Computed redesign of an antibody Fv against a KEOPS complex Pcc1-like subunit

The target is a Pcc1-like subunit of the KEOPS complex from Methanomicrobiales, and the binder is an antibody Fv. The site poses a mixed chemical problem. Greasy helix surface lies beside several acidic side chains, and a polar loop runs along one edge. A binder must cover the first without stranding the charges of the second. No laboratory measurements entered this account: structures and binding effects alike are computational predictions.

Target sequence: MSLISGKITTYHRNAECVAKAIASDNLKSMQTNSKGNTVITEIKGNKLRSIIASVDDYLMNLSISEDVCSYISEK
Starting design, heavy then light chain: VH: EVQLEESGPELVRPGTSVKISCKASGYILTSKNIGWVKQRPGHGFEWIGDIHRGDGGTTNNEKFRGKAILTADTSSSTAYMQLSSLTSEDSAVYFCARIISYFKLILYWGQGTSVTVSS VL: DIVLTQAAFSNPVTLGASASISCRSSKSVLDSDGNTYLYWYLQKPGQSPQLLIYQASHRFSGAPDRFSGSGSGTDFTLRISRVEAEDVGVYYCAQGLESPRTFGGGTKLEIK

Backbone model:
Amino acid sequence: MSLISGKITTYHRNAECVAKAIASDNLKSMQTNSKGNTVITEIKGNKLRSIIASVDDYLMNLSISEDVCSYISEK
Amino acid sequence: EVQLEESGPELVRPGTSVKISCKASGYILTSKNIGWVKQRPGHGFEWIGDIHRGDGGTTNNEKFRGKAILTADTSSSTAYMQLSSLTSEDSAVYFCARIISYFKLILYWGQGTSVTVSS
Amino acid sequence: DIVLTQAAFSNPVTLGASASISCRSSKSVLDSDGNTYLYWYLQKPGQSPQLLIYQASHRFSGAPDRFSGSGSGTDFTLRISRVEAEDVGVYYCAQGLESPRTFGGGTKLEIK
């Protein structure tokens, strides 16, 4: 049995907005924080298929969050 | 892509109950908000309710009060909808869907479960 | 409940032409947060609905770039710039501002 851990770091003009939107949907095994213009999400698990599905869902939510949060901040 | 997998088609008698399941690839989606939607010819889509992560609370369409009960099993990572006191008006396709709560968005849908109520 | 009204059929279009599908809301779906909670979905024959447009005008990354959404307040339009055979299906608008979530009746795209 393997412990799998990962970290996804992305840059956003309004990282606080993005992190807040993502945090409302986070799993207990995921932790999302913002610092400056970065969003950092830590992911842990022991089943590879579950990690892949989680990252896929996370990236979809990230894309939508970035789009909406960028639009709002540019107004 | 993440897919929501619903339980198979149901052929049932009036007055009985049925329970539909919704499971994602892996375990991620039982910790997310899951919505349920009914589709019937001539009535389009009708939202039934959402089950919320965390405390398992629900937000329900009053139209389905007493008809649909939404639950989740955290140990099996599966969301459920139980329909009771079935009539011909309950014959429909029922979808579960992933909700992004912050943006109030139905993002992606399961394949649908056909329920046919016949005497 | 917020009622969303769509015509049941689009005007038939030839392949490669543009099409427009309208949705009218019984009240504004613009929230105080500045977001418009209006969405567009396509249900192709025999398939589950798929998201095309969120927040009235934001194209979902999984949708072809020939789809666009516009409108504000209560009147919304989905445009398809170069209709393809695979675009056949029923187009639904939906709102998420108020409970219960509601859907338009659907507009079937017809190709002549």

Residues are numbered sequentially along each chain. In the starting model, heavy K32 and R98 formed salt bridges with target acids, R98 with both D25 and D57. Heavy F103 packed on A21, I64, S65 and V68, while light Y54, H58 and F60 covered the area around I64, D67 and Y71. This design was the first baseline.

1. The first mutant combined heavy R53H, S101N, F103N and L107Y, and was predicted to weaken binding greatly. In the baseline, F103 and L107, both in CDR-H3, packed on the target, L107 against M60; R53 and S101 made only slight contacts. The mutant's contacts could not be modelled reliably. Polar asparagine in place of F103 probably suited the greasy surface poorly, but the four replacements cannot be separated. The baseline stayed.

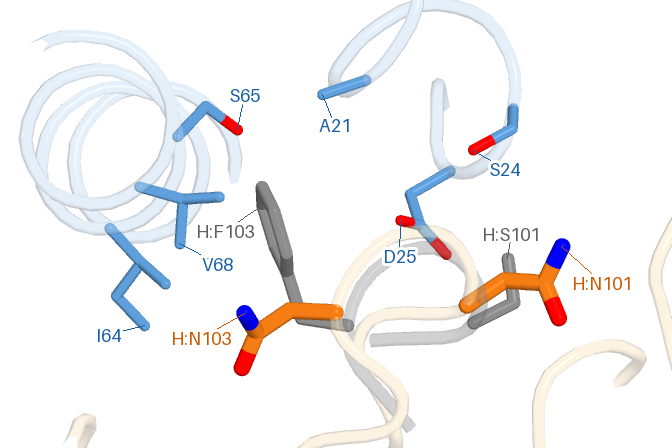
Heavy F103N and S101N, with target residues A21, S24, D25, I64, S65 and V68; old side chains are gray, new ones orange and the target blue. Only one of the repeated predictions is pictured each time, with dashes for its possible hydrogen bonds; the text follows the consensus of the predictions, so the two can differ.

2. Next came heavy L29Y, S31K and K32R in CDR-H1, with I99T in CDR-H3. This mutant was predicted to weaken binding. K32 had bridged to D57, S31 and I99 had touched the target lightly, and L29 had no steady contact. K32R keeps the positive charge, so charge alone does not explain the loss, and no dependable pose was available to show more. The baseline was unchanged.

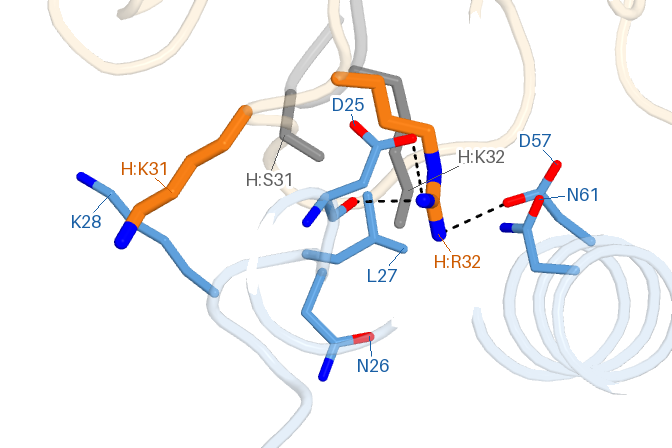
Heavy K32R and S31K, with target residues D25, N26, L27, K28, D57 and N61.

3. Heavy Y108G, a single replacement in CDR-H3, was predicted to weaken binding. Y108 had hydrogen-bonded to D57 and packed on M60. The mutant's own pose was unreliable, but glycine has no side chain with which to keep either contact, which is the likely reason. Y108 remained in the baseline.

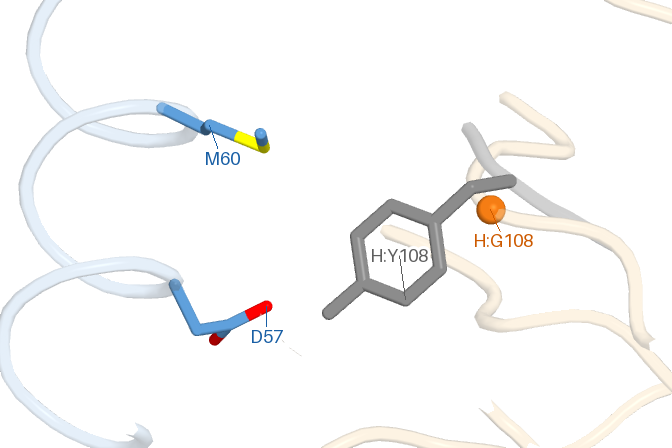
Heavy Y108G, laid onto the earlier design's pose, with target residues D57 and M60.

4. Heavy Y27L, I28W, R98N and I100Y were then tried together, and binding was predicted to weaken. R98 had bridged to D25 and D57, I100 had packed on N61, and Y27 had grazed S50. Asparagine carries no charge to answer the two acids, a plausible contributor, though the new contacts were not resolved and the other replacements may matter too. None was kept.

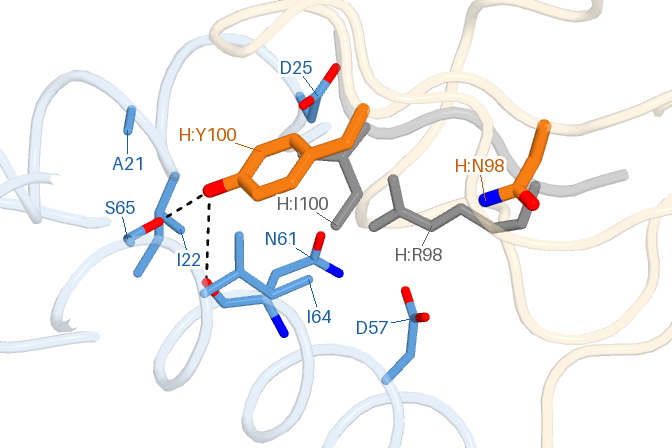
Heavy I100Y and R98N, with target residues A21, I22, D25, D57, N61, I64 and S65.

5. Heavy F103W, made alone in CDR-H3, was predicted to strengthen binding greatly. The tryptophan kept the packing on A21, I64, S65 and V68, added C69, and gained a hydrogen bond to S65. Light F60 also came to pack on M60. A larger aromatic side chain that can also hydrogen-bond probably suits this greasy patch with its serine. W103 entered the baseline.

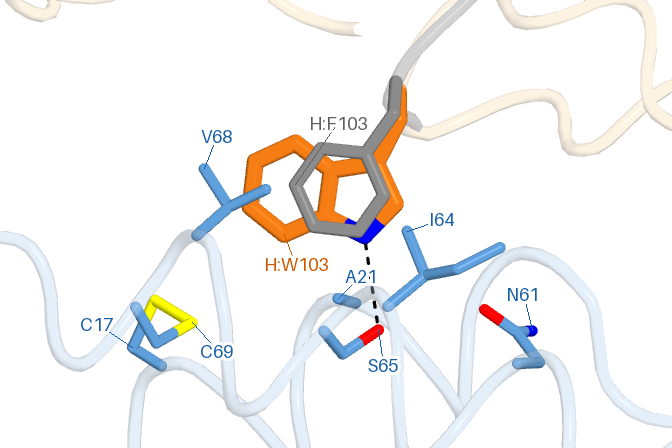
Heavy F103W, with target residues C17, A21, N61, I64, S65, V68 and C69.

6. Heavy I100R, again a single CDR-H3 replacement, was predicted to weaken binding. The arginine still packed on N61 and added both a salt bridge to D57 and a hydrogen bond to that residue's backbone. On contacts alone this looks like a gain, so they do not explain the result. The baseline kept I100.

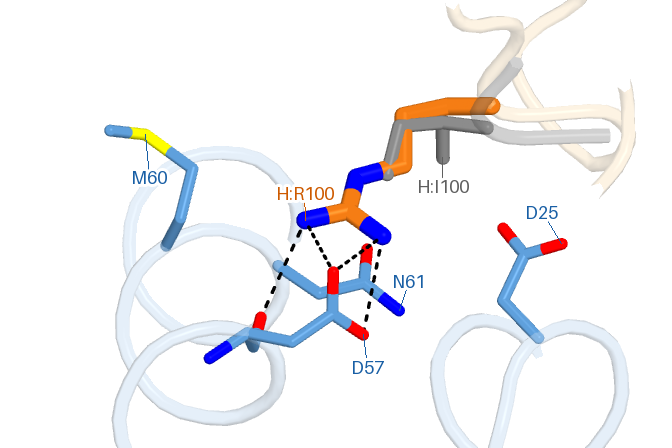
Heavy I100R, with target residues D25, D57, M60 and N61.

7. Heavy W103S was predicted to weaken binding greatly. W103's broad packing and its hydrogen bond to S65 disappeared, leaving slight contact with I64 and V68. Heavy Y102 shifted from K20 towards V68 and I72, and light Y54 lost V68. Serine is probably too small and polar to cover this patch. W103 stayed.

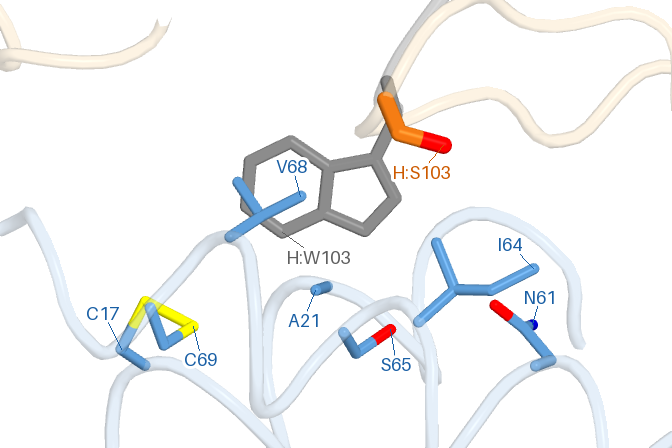
Heavy W103S, with target residues C17, A21, N61, I64, S65, V68 and C69.

8. Light H58V, in CDR-L2, was predicted to weaken binding. H58 had packed on D67 and Y71 and hydrogen-bonded to D67; valine kept the packing but not the bond. Light F60 also lost M60, while heavy L107 gained I64. Valine is neither polar nor aromatic, which may be why it served less well here. H58 was retained.

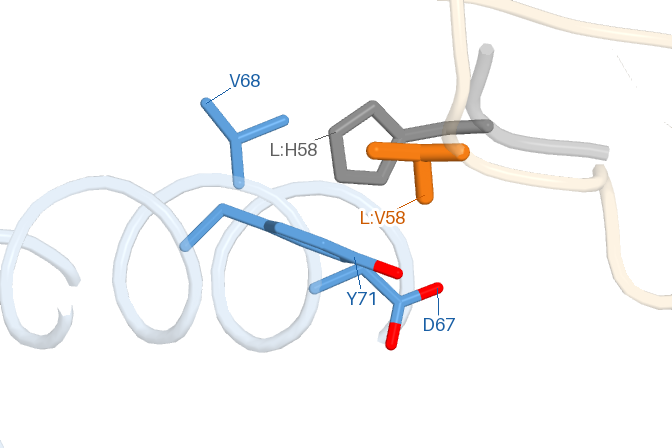
Light H58V, with target residues D67, V68 and Y71.

9. Heavy T30I, R98F and Y102D were joined by light Y54I, and the mutant was predicted to weaken binding greatly. R98 had bridged to D25 and D57, Y102 had packed on K20 and A21, and Y54 had packed on I64 and V68 while hydrogen-bonding to D67. Phenylalanine cannot replace R98's charge, a likely part of the loss, but the pose was unreliable and the shares are unknown. The baseline held.

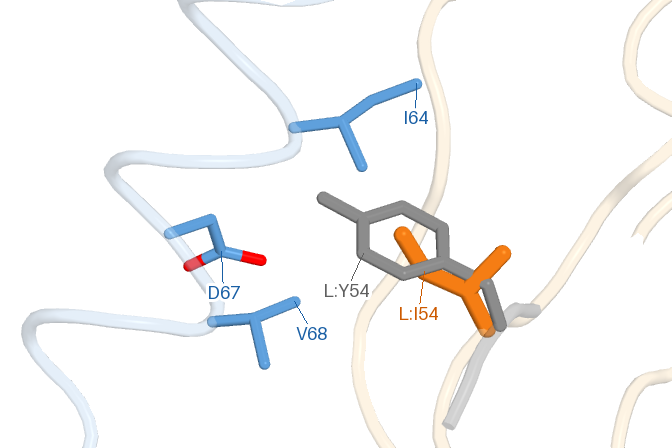
Light Y54I, laid onto the earlier design's pose, with target residues I64, D67 and V68.

10. Heavy L29S, a lone CDR-H1 replacement, was predicted to leave binding essentially unchanged. Neither leucine nor serine made steady contact with the target, which fits the flat result. The baseline kept L29.

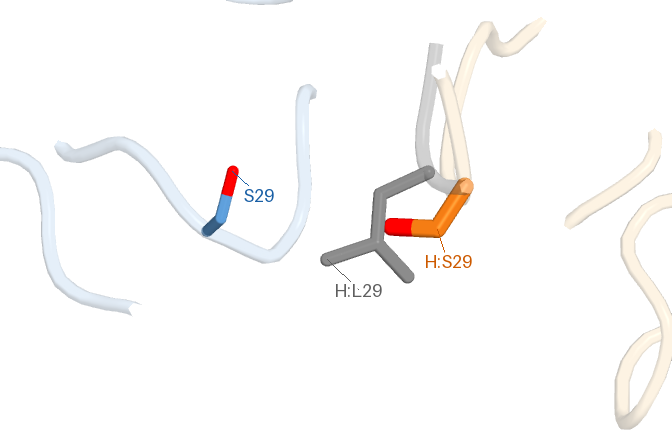
Heavy L29S, with target residue S29.

11. Heavy L29P and L105T were combined with light H58G and S61K, and binding was predicted to weaken greatly. T105 lost L105's packing on I64, and G58 lost the contacts with D67 and Y71, touching only K75 slightly. K61 did gain a salt bridge to D67. That new charge pair evidently did not offset the rest, and the loss of two contacting side chains is a reasonable suspect. Nothing was carried forward.

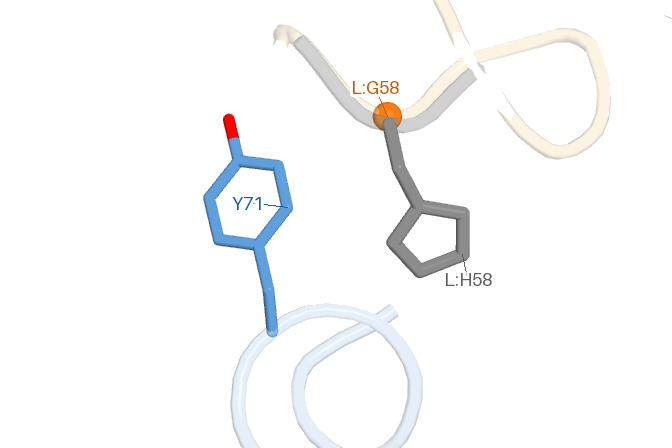
Light H58G, the old binder laid onto the new pose, with target residue Y71.

12. Heavy T30M, N33Y and G54E went in with light H58F, and the mutant was predicted to strengthen binding. M30 packed on the target's own M30, Y33 lightly touched S24 and D25, and E54, in CDR-H2, packed on L27 and K28 and hydrogen-bonded to the K28 backbone. F58 lost H58's bond to D67 but kept its packing on D67 and Y71. Glutamate's charge complements K28, which may have helped, but no single replacement can take the credit. All four joined the baseline.

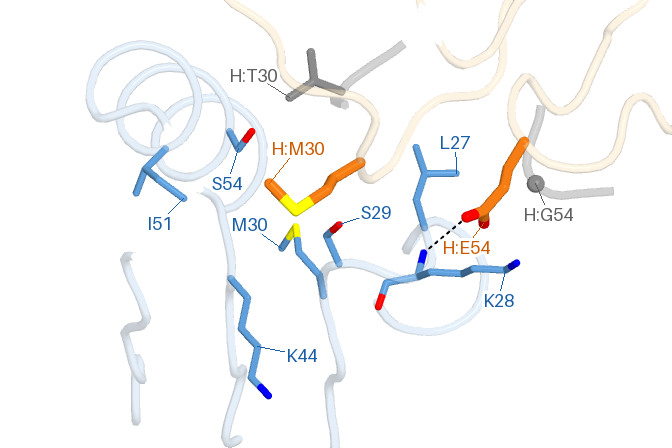
Heavy T30M and G54E, the old binder laid onto the new pose, with target residues L27, K28, S29, M30, K44, I51 and S54.

13. Heavy E54R and I100V were paired with light F58W and F60W; binding was predicted to weaken greatly. R54 kept only a slight contact with L27, V100 barely reached N61, W58 held its packing on D67 and Y71, and W60 moved from M60 to I64. Heavy M30 also lost its partner. Arginine is the wrong charge to sit near K28, one possible cause among several. The baseline was untouched.

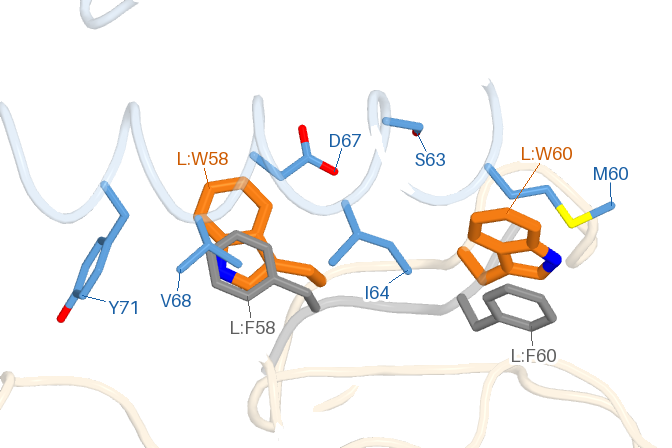
Light F58W and F60W, with target residues M60, S63, I64, D67, V68 and Y71.

14. This mutant carried heavy Y27A, L29Y, S31T and L105R, and was predicted to weaken binding greatly. Y29 gained packing on S50, and T31 still touched the target lightly. R105, however, only grazed I64, and heavy W103 lost I64 while L107 lost M60. A charged side chain beside greasy I64 is a plausible culprit, though not an isolated one. No replacement was kept.

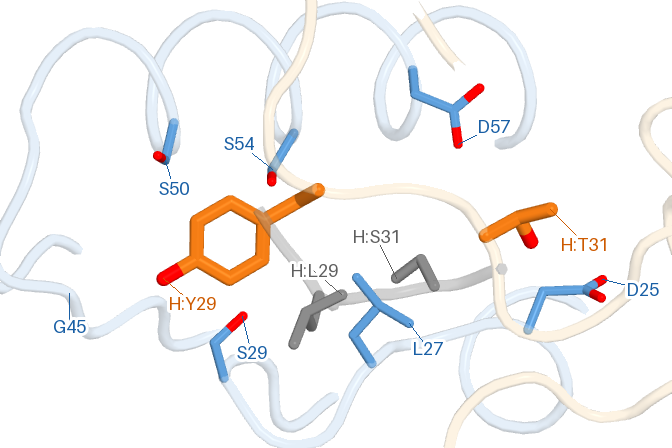
Heavy L29Y and S31T, with target residues D25, L27, S29, G45, S50, S54 and D57.

15. Heavy M30T, I100F and L105I, with light N35L in CDR-L1, were predicted to strengthen binding. T30 still packed on the target's M30 and added a hydrogen bond to D57. F100 spread over A21, D25, N61 and I64, and L35 packed on V68, Y71 and I72 where N35 had reached only I72. I105 touched I64 less than leucine had. The larger greasy contact of F100 and L35 may explain the gain, but the four came together. All entered the baseline.

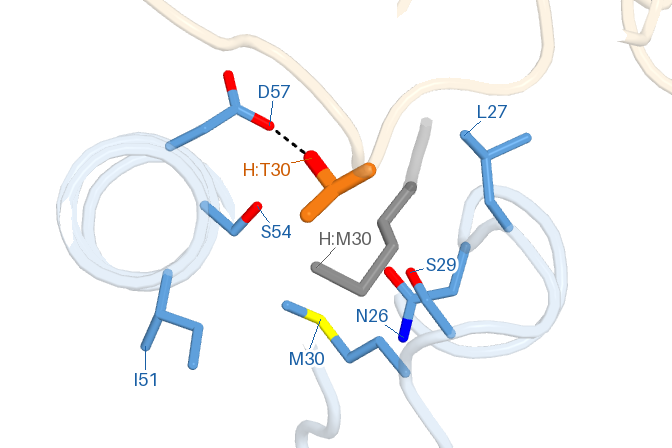
Heavy M30T, with target residues N26, L27, S29, M30, I51, S54 and D57.

16. Heavy E54M and I99R, plus light Y54H and F58K, were predicted to weaken binding greatly. M54 kept L27 but lost the bond to the K28 backbone; R99 had no steady contact. H54 lost Y54's bond to D67 and most of its packing, while K58 still packed on D67 and Y71. Loss of the large tyrosine ring may have contributed, without being proven responsible. The baseline stood.

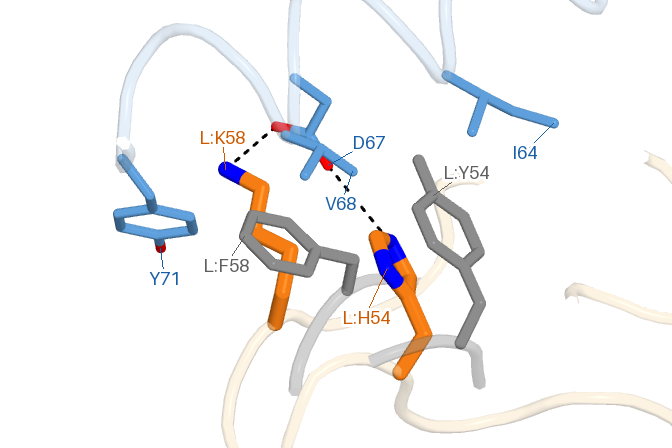
Light Y54H and F58K, with target residues I64, D67, V68 and Y71.

17. Heavy S101Y and Y102I were combined with light Y54N and F60Y, and binding was predicted to weaken. I102 kept A21 but lost K20, N54 only brushed I64 and V68 and lost its bond to D67, and Y60 kept I64 but not M60. Asparagine is smaller than tyrosine and lacks its ring, a likely handicap at light 54, though the effects are mixed. The baseline was unchanged.

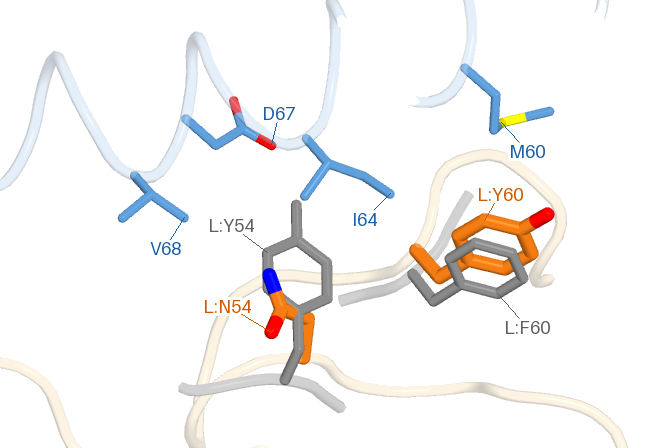
Light Y54N and F60Y, with target residues M60, I64, D67 and V68.

The best design overall was therefore the mutant from paragraph 15, predicted to bind far more strongly than the start. It carries heavy N33Y, G54E, I100F, L105I and F103W, and light N35L and H58F; heavy position 30 is back to threonine.

Final design, heavy then light chain: VH: EVQLEESGPELVRPGTSVKISCKASGYILTSKYIGWVKQRPGHGFEWIGDIHREDGGTTNNEKFRGKAILTADTSSSTAYMQLSSLTSEDSAVYFCARIFSYWKIILYWGQGTSVTVSS VL: DIVLTQAAFSNPVTLGASASISCRSSKSVLDSDGLTYLYWYLQKPGQSPQLLIYQASFRFSGAPDRFSGSGSGTDFTLRISRVEAEDVGVYYCAQGLESPRTFGGGTKLEIK

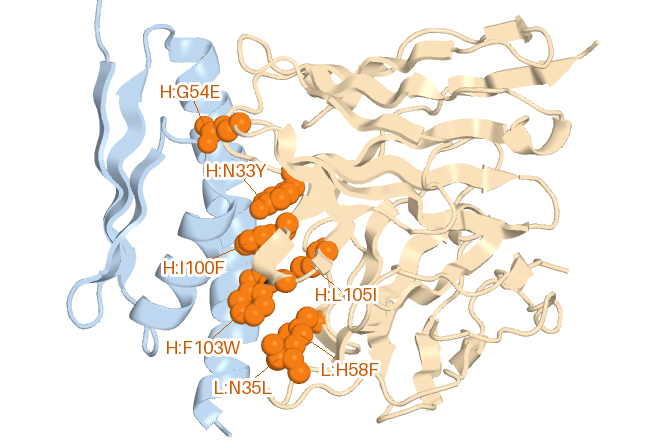
The whole final complex, target pale blue and binder pale orange, with the side chains that differ from the start as orange spheres.

What this target wants, as far as the predictions go, is an aromatic centre flanked by well-placed polar groups. The clearest lesson is heavy 103: tryptophan was favored over phenylalanine, and serine was heavily disfavored, each tested alone. Heavy Y108 also earned its place, since glycine alone was worse. At heavy 100 the predictions favor a large greasy side chain, phenylalanine, though only within a group; arginine alone lost despite its new salt bridge. An added charge pair is thus no guarantee of a gain.

Other lessons are softer. Heavy R98 is best kept to answer D25 and D57, and light Y54 to cover I64 and V68 and bond to D67; every replacement there lost, but always in company. Light 58 seems to want an aromatic ring: phenylalanine came in with a favorable group, valine alone was worse, and glycine, lysine and tryptophan appeared only in losing groups. Heavy E54 suits the loop at L27 and K28, and light L35 the patch of V68, Y71 and I72, again without isolated proof. Heavy 29 tolerated serine, so it offers little to gain from that change. The predictions advise against small or polar side chains at the greasy centre, and against giving up the charge that faces the acids.